# Binder changes against a bacterial N-acetyltransferase

The target is a bacterial N-acetyltransferase, or possibly one domain of it. The binding site lies across loops in roughly the first hundred residues.

Target sequence: MNKISPLATIGKNVTIGAFCIIEDDVIIGDNVIIEAYAMVLRGATIGSGTKLGTYTKVGKGASIGENCSFTSYCEIRDNCKLGNSVSMGSRCTLSANTIVEDDVIMKYGFVVTDTADLRRNNEKKTGMLKRGSRYGANVVIMPSVTVGVNSEIGACSQVRHDVPDNEIWYGSPAKFYKKVE

The starting binder has 73 residues and meets the site with two helices and a C-terminal loop.

Starting sequence: SEEEIERIQRQLYQLQQQLLSLQQQIYQAAKKGGKGAKREERRLERQLEQVRRQFRAVVAKLPPGYNYYYNNQ

In silico complex, binder last:
């Protein structure tokens, strides 16, 4: 059985699968599909046309734009802000306050982390994934990293530094490979 | 009455559209960054909370135990 707060705003033609939790102050646009066992926590926003796959968790206050797609077991932590047409493969995790612009594609196992120094946990900065950037499977983005417009990060890479626009990087640590063109 | 419930539902949908619009504006401010954008983001968040309070007040006019999602699908 589902638990859907009467204080959530839910648009037209919304499908909610079995065993979902939709908390207070959640905003769900029209034509959204939420598959089974999903959790949409207090104050989150799901834009029209977006699909949340099975066991996806959208954290408190996180906002997701229109026509996004999240495969199973994705975690979008508190106060993340995602634009339109964002795609996440299975088992992706976005640390709190991550910003993902329009048209970003993240393959399965992608992670944005939030702690650069495990002994100092009191200063965290927003990761920024700019418009159209693409990430292969099992990429790790370190805290405070900005990846530029249309840039690509090869699978299994660890990105420790800002990536300029229109560049392809790979490796652990990731390094410039070539321009996108 | 049925007419009153329909009026409440229209009002709730209008508030939903305002909330969605405000969230898009908050997203735009957040990605822009900087002090001016942060001030604008905070202003928009206050407006969002104000509209949420209005939504809660309107939902309270529905019959006890009424969940408009389950009753309007």
């Amino acid at each position: 059985m589902n638990k859907i707060s009467p204080l959530a705003t839910i648009g037209k033609n919304v499908t909610i699968g079995a065993f979902c939790i939709i908390e207070d102050d959640v905003i769900i646009g029209d034509n959204v599909i939420i598959e089974a066992y999903a959790m949409v926590l207090r104050g989150a926003t799901i834009g029209s046309g977006t699909k949340l796959g099975t066991y996806t968790k959208v954290g408190k206050g996180a906002s997701i734009g229109e026509n996004c797609s999240f495969t199973s077991y994705c975690e979008i932590r508190d106060n993340c802000k995602l634009g339109n047409s964002v795609s996440m493969g299975s088992r992706c995790t976005l640390s709190a306050n991550t910003i993902v612009e329009d048209d970003v594609i993240m393959k399965y196992g992608f992670v944005v982390t939030d702690t650069a120094d495990l002994r100092r946990n009191n200063e965290k900065k927003t990761g920024m994934l700019k418009r159209g950037s693409r990430y292969g499977a099992n990429v790790v983005i370190m805290p405070s990293v900005t990846v530029g417009v249309n840039s690509e990060i090869g699978a299994c890479s660890q990105v420790r530094h800002d990536v300029p626009d229109n560049e392809i990087w790979y490796g652990s640590p990731a390094k410039f490979y070539k321009k996108v063109e | 009455s049925e007419e009153e419930i329909e009026r409440i539902q229209r009002q709730l949908y209008q508030l939903q559209q305002q909330l969605l619009s405000l969230q898009q504006q908050i997203y735009q401010a957040a990605k822009k960054g900087g002090k001016g954008a942060k001030r604008e983001e905070r202003r928009l968040e206050r407006q969002l909370e104000q509209v949420r309070r209005q939504f809660r007040a309107v939902v309270a006019k529905l019959p006890p135990g009424y969940n408009y999602y389950y009753n309007n699908q």

All structures and binding outcomes here are computed predictions, not measurements. Each mutant is made from, and compared with, the working design, meaning the best one so far. Changes are always in the binder.

## 1. L20→A

What does L20→A do to binding?

It severely impairs predicted binding. L20, in the first helix, lies against target I27 and G29, and with alanine the binder cannot be placed reliably. A methyl group is probably too small to cover this nonpolar patch. L20 stays.

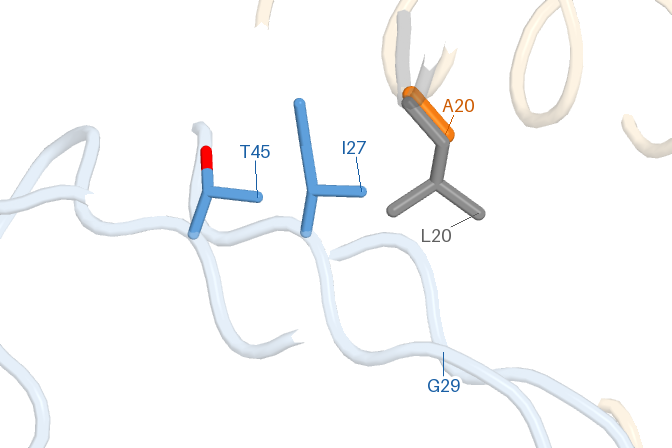
L20→A near target I27, G29 and T45, with the old side chain gray, the new one orange and target residues blue. The close-ups each come from a single predicted structure, whose polar contacts are dashed; a bond that most other predictions lack is treated as absent in the text.

## 2. Y13→L and Q73→N

Do Y13→L and Q73→N strengthen binding?

No, modelled binding gets much weaker, and the pose becomes uncertain. First-helix Y13 rests on target K12 and hydrogen-bonds to target D30, a bond leucine cannot make. Terminal Q73 only grazes target V14. The tyrosine is the likelier cause, but neither change is tested alone.

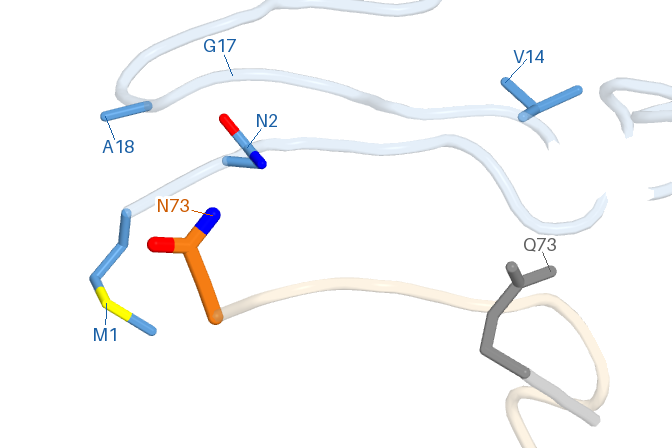
Q73→N near target N2, V14 and G17, with the mutant laid onto the earlier pose.

## 3. Q17→R, F55→Y, Y68→M and Y70→N

Compared with the working design, does this mutant bind better?

Yes, predicted binding improves. In the second helix, F55 covers target L7, A8 and T9, whereas Y55 packs only on T9. In the loop, M68 gives up a hydrogen bond to the backbone of target I10, and N70 gives up packing on target I4. First-helix position 17 has no lasting contact either way.

Elsewhere, binder Q23 gains packing on target S63, and binder R56 is no longer near the like-charged target R42. These shifts do not single out a cause. All four changes carry forward.

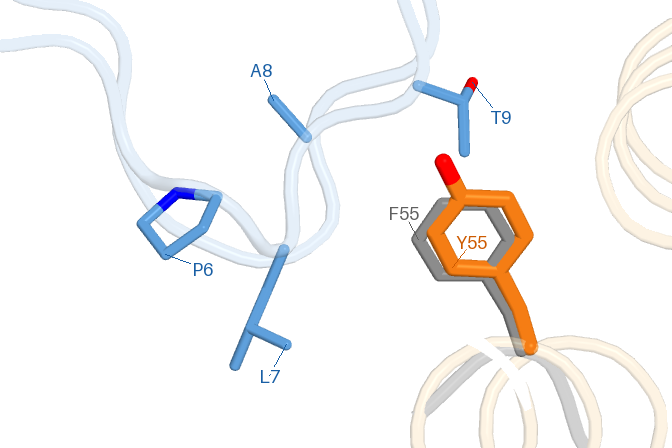
F55→Y beside target L7, A8 and T9.

## 4. A30→D

True or false: A30→D makes the binder weaker.

True, it is predicted to be far weaker. Both side chains touch target K81 from the first helix, but aspartate forms no salt bridge with it, and binder Y27 loses its packing on target K81 and L82. The carboxylate may disturb this corner while gaining little. A30 stays.

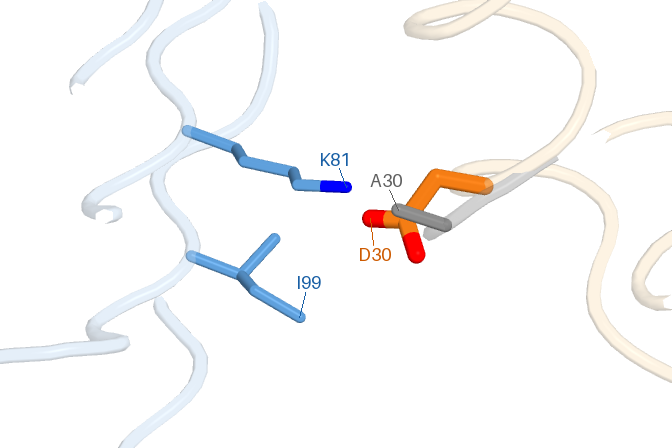
A30→D beside target K81 and I99.

## 5. Y27→N

Up, down or flat: binding after Y27→N?

Sharply down, in the prediction. First-helix Y27 spreads over target K81, L82 and G83 and hydrogen-bonds to target D102. The smaller asparagine offers just a hydrogen bond to target S63, and binder E41 loses its salt bridge to target K81. In this setting, new polar contacts elsewhere apparently cannot make up the loss.

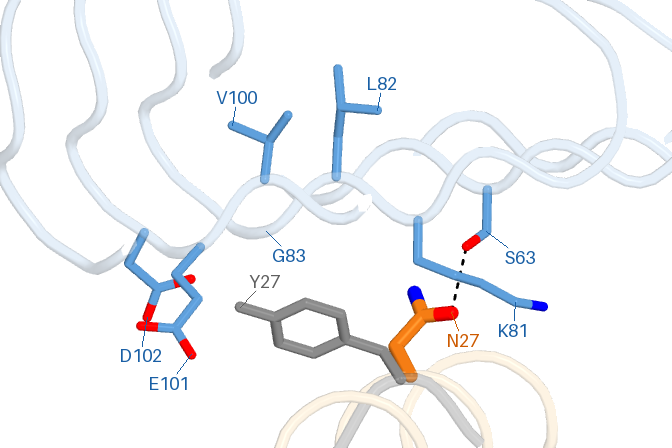
Y27→N among target S63, K81, L82, G83 and D102.

## 6. Q16→H, R17→Q, V59→F and M68→Y

What do these changes do to binding?

They impair modelled binding. First-helix H16 keeps glutamine's packing on target T9 and its bond to the backbone of target I28, and also reaches target G29. The other three new side chains merely skim the surface. Binder R52 loses a bond to the backbone of target G43, but no one change can be blamed.

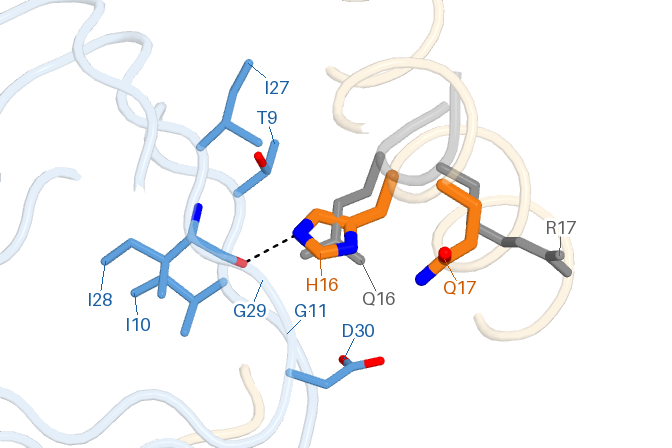
Q16→H and R17→Q near target T9, I28, G29 and D30.

## 7. Y13→H, Q24→L, E41→R and L48→A

Do these changes strengthen binding?

No, predicted binding gets much weaker. H13 hardly reaches target K12, and L24 and A48 lose what were already faint contacts. In the second helix, E41→R removes the salt bridge to target K81, replacing that lysine's partner with a like charge. The losses at 13 and 41 are both plausible causes.

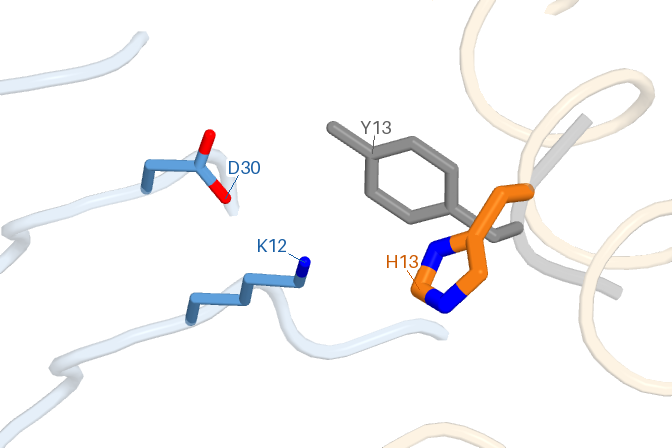
Y13→H beside target K12 and D30.

## 8. K31→I

Does K31→I improve on the working design?

Yes, computed binding improves. Late in the first helix, lysine lies against target E101, while isoleucine lightly touches target I99, E101 and M128. A nonpolar side chain may suit this partly hydrophobic edge. Binder Y13 also regains its hydrogen bond to target D30, and binder Y55 bonds to the backbone of target A8. I31 carries forward.

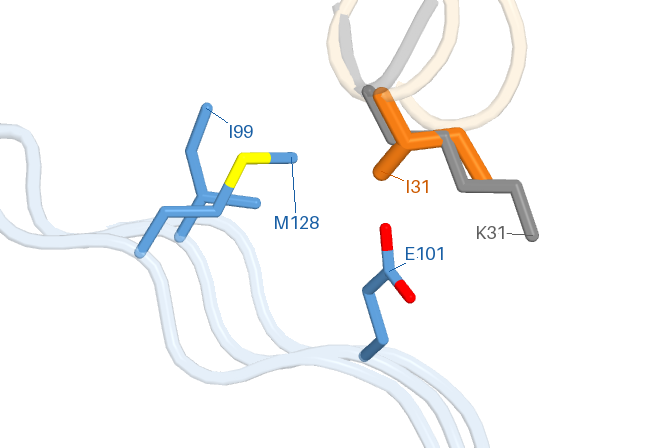
K31→I near target I99, E101 and M128.

## 9. I31→Q and E41→R

True or false: I31→Q with E41→R weakens the binder.

True, predicted binding falls steeply. Q31 leaves the patch around target I99, and R41 again forfeits the salt bridge to target K81. The binder shifts, and its Y13 and Q16 lose hydrogen bonds. Both mutants with R41 fare badly, which suggests a role for the acid without isolating it.

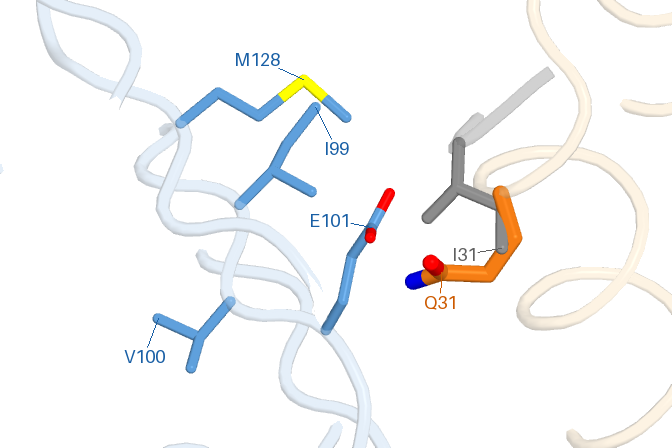
I31→Q near target I99, E101 and M128.

## 10. Q16→E, L48→V, Y55→K and R56→E

Up, down or flat: binding after these changes?

Far down, as modelled. Second-helix R56 packs on target L7 and pairs with target D25, whereas E56 puts a negative charge beside that aspartate. E16 and K55 both hydrogen-bond to target T9, but their predecessors' bonds to the target backbone at I28 and A8 disappear. V48 loses a marginal contact. Repulsion at position 56 likely contributes to the drop.

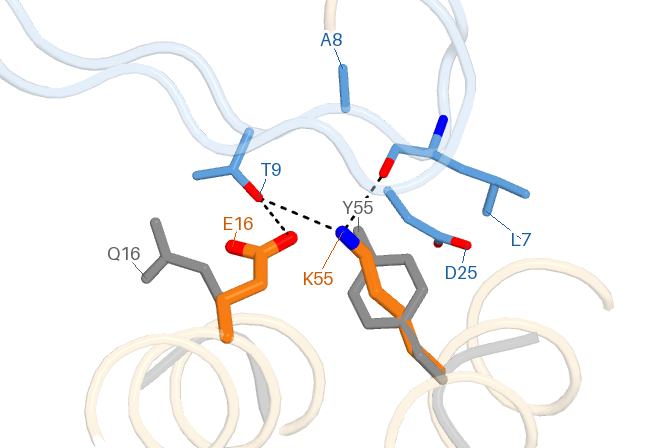
Y55→K and Q16→E near target L7, A8, T9 and D25, with the old binder laid onto the new pose.

## 11. Q16→V and R52→M

What do Q16→V and R52→M do to binding?

They greatly impair predicted binding. V16 only brushes the target around T9 and cannot make glutamine's bond to the backbone of target I28. Second-helix M52 still rests on target D25, but lacks arginine's donors for the target backbone at D25 and G43. Either loss could matter.

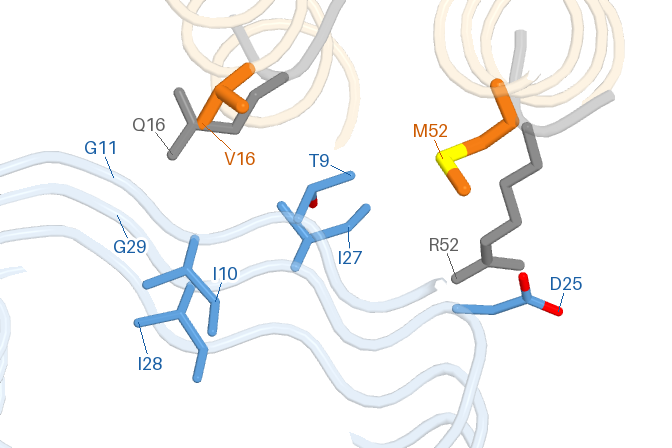
Q16→V and R52→M near target T9, G11, D25 and I28.

## 12. A30→E and V59→Y

Do A30→E and V59→Y strengthen binding?

No, it is expected to be much weaker. E30 moves from target K81 to the hydrophobic I99, and binder E41 loses its salt bridge. Second-helix Y59 trades valine's packing on target L7 for a glancing contact with target P6. The result echoes A30→D, although the tyrosine may share the blame.

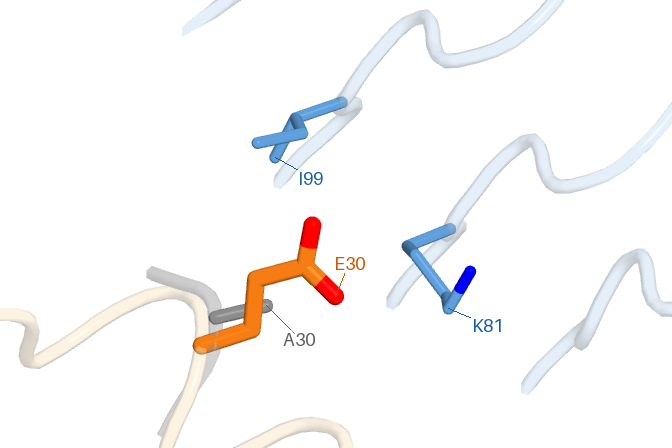
A30→E beside target K81 and I99.

## 13. Q16→V and Y27→N

Compared with the working design, does this pair bind better?

Yes, predicted binding improves, although each change appeared in an earlier losing mutant. The binder settles into a shifted pose. V16 gives up the bond to target I28 but packs on target T9 and G11. N27 covers less than tyrosine, yet bonds to target S63 and now touches target K81.

Binder Y13, L19 and I31 gain packing on target G11, T9 and K81, respectively. The two smaller side chains may allow this fit together, perhaps helped by I31, which was absent when Y27→N was first tried. Both carry forward.

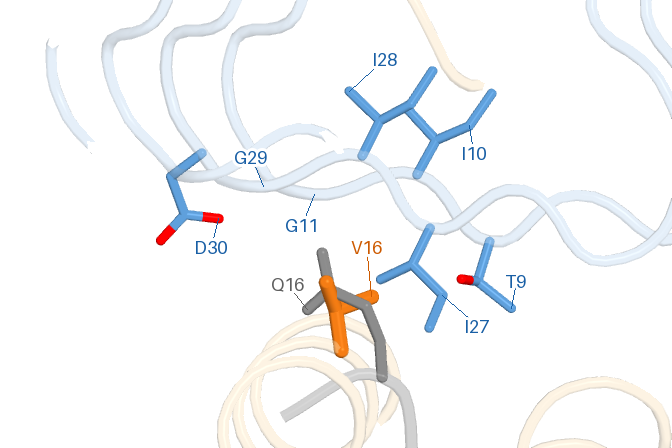
Q16→V near target T9, G11 and I28.

## 14. L19→F and L20→I

True or false: L19→F with L20→I weakens the binder.

True, modelled binding is far weaker. First-helix F19 touches target T9 and I27 just as leucine does, and I20 keeps target I27 while adding G29. The contacts do not explain the drop, though side-chain shape may matter here.

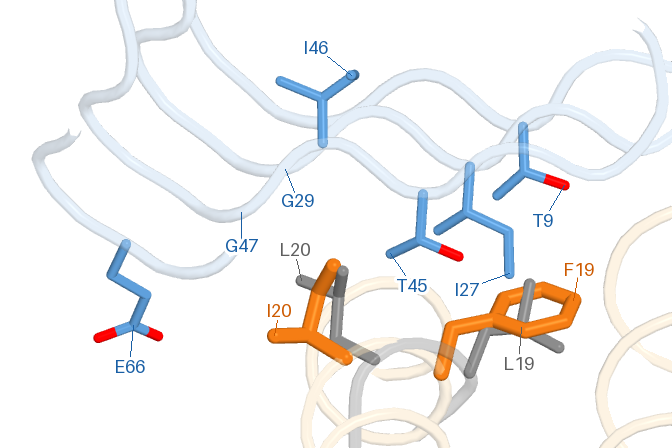
L20→I and L19→F near target T9, I27 and G29.

## 15. L20→I

Up, down or flat: binding after L20→I alone?

Down, in the prediction. Position 20 slides from target I27 to G29, the pose moves, and binder Y13 and V16 lose target G11. Isoleucine branches closer to the backbone and probably fits less well. The drop is milder than with the pair, suggesting that F19 adds its own cost.

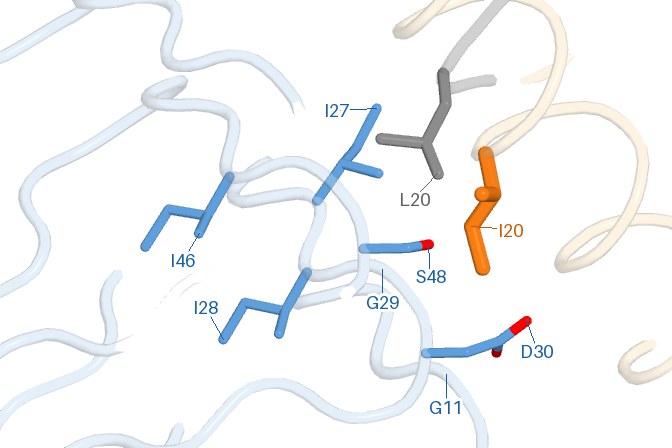
L20→I near target G11, I27 and G29.

## 16. Y69→D

What does Y69→D do to binding?

It impairs predicted binding. In the binder's loop, Y69 lies across target I4, I10, V14 and I16, while aspartate makes no lasting contact. Binder N70 also loses its backbone hydrogen bonds to target V14 and I16. The ring probably anchors the loop on a hydrophobic patch that a short acid cannot use.

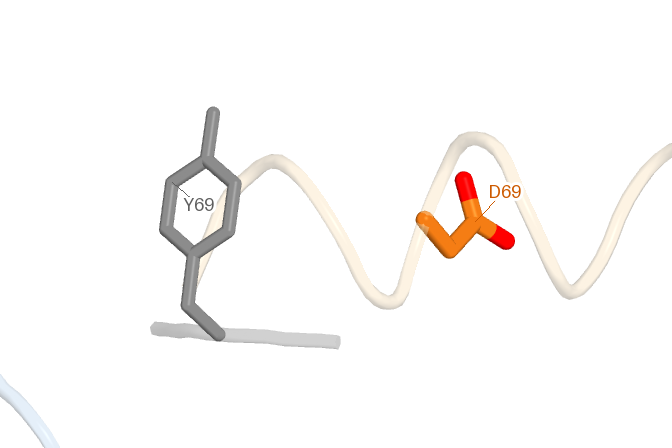
Y69→D, with the old binder laid onto the new pose and no target residue near enough to draw.

## 17. Y69→L

Does Y69→L strengthen binding?

No, computed binding gets much weaker. Leucine leaves most of tyrosine's patch and only grazes target I10, G11 and K12. The pose shifts, and binder R17 loses a salt bridge it had acquired with target D30. Hydrophobicity alone seems insufficient, though the contacts do not show why leucine fares worse than aspartate.

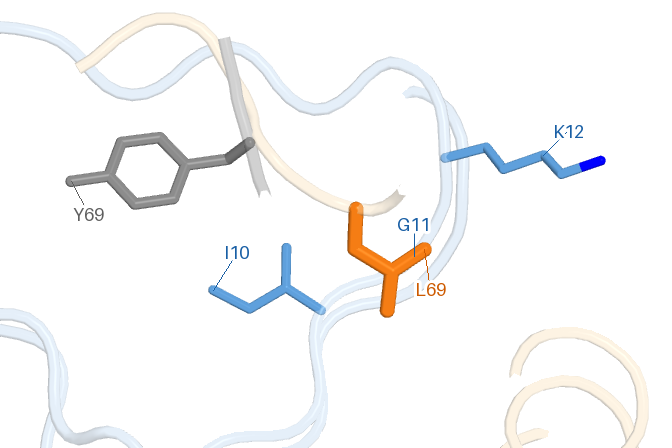
Y69→L near target I10, G11 and K12.

## 18. A30→S

Does A30→S improve on the working design?

No, predicted binding is on a par. Alanine and serine both make only light contact with target K81. A small, uncharged side chain appears to be tolerated here, and A30 stays.

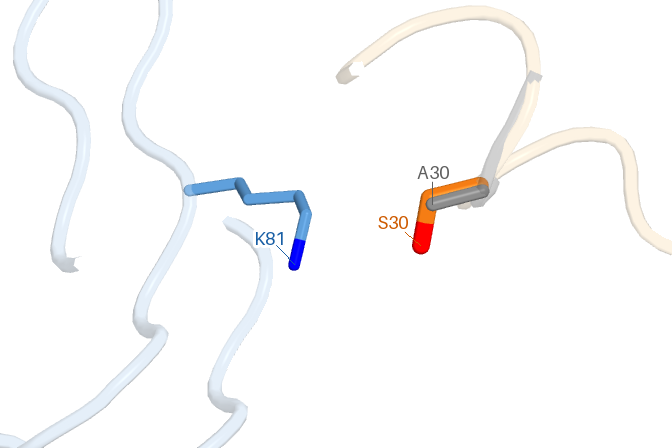
A30→S beside target K81.

## What this target wants from a binder

The best design is mutant 13, which carries Q16→V, Q17→R, Y27→N, K31→I, F55→Y, Y68→M and Y70→N. It has a confidently modelled interface and is predicted to bind far better than the start.

Final sequence: SEEEIERIQRQLYQLVRQLLSLQQQINQAAIKGGKGAKREERRLERQLEQVRRQYRAVVAKLPPGYNMYNNNQ

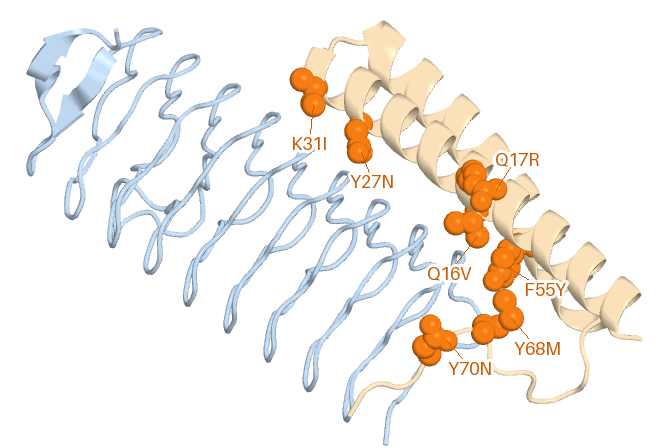
The final complex, with the target pale blue, the binder pale orange and side chains that differ from the start as orange spheres.

Along the first helix, the predictions favor tyrosine at 13 over target G11 and K12, leucines at 19 and 20 against target I27, and nonpolar I31 by target K81 and I99. Binder V16 and N27 are favored as a pair, and position 30 does best small and uncharged. In the final model, binder R17 pairs with target D30 and binder Q23 rests on target T45.

On the second helix, the predictions favor arginines at 52 and 56 around target D25 and tyrosine at 55 on target T9, though none is tested alone. In the loop, they favor Y69 on the hydrophobic patch, with the backbone of binder N70 and N72 bonding to the target's.

They argue against shrinking or reshaping L20, replacing Y69 with aspartate or leucine, and placing an acid at 30. Less directly, they disfavor replacing Y13 or reversing the charge at 41 or 56.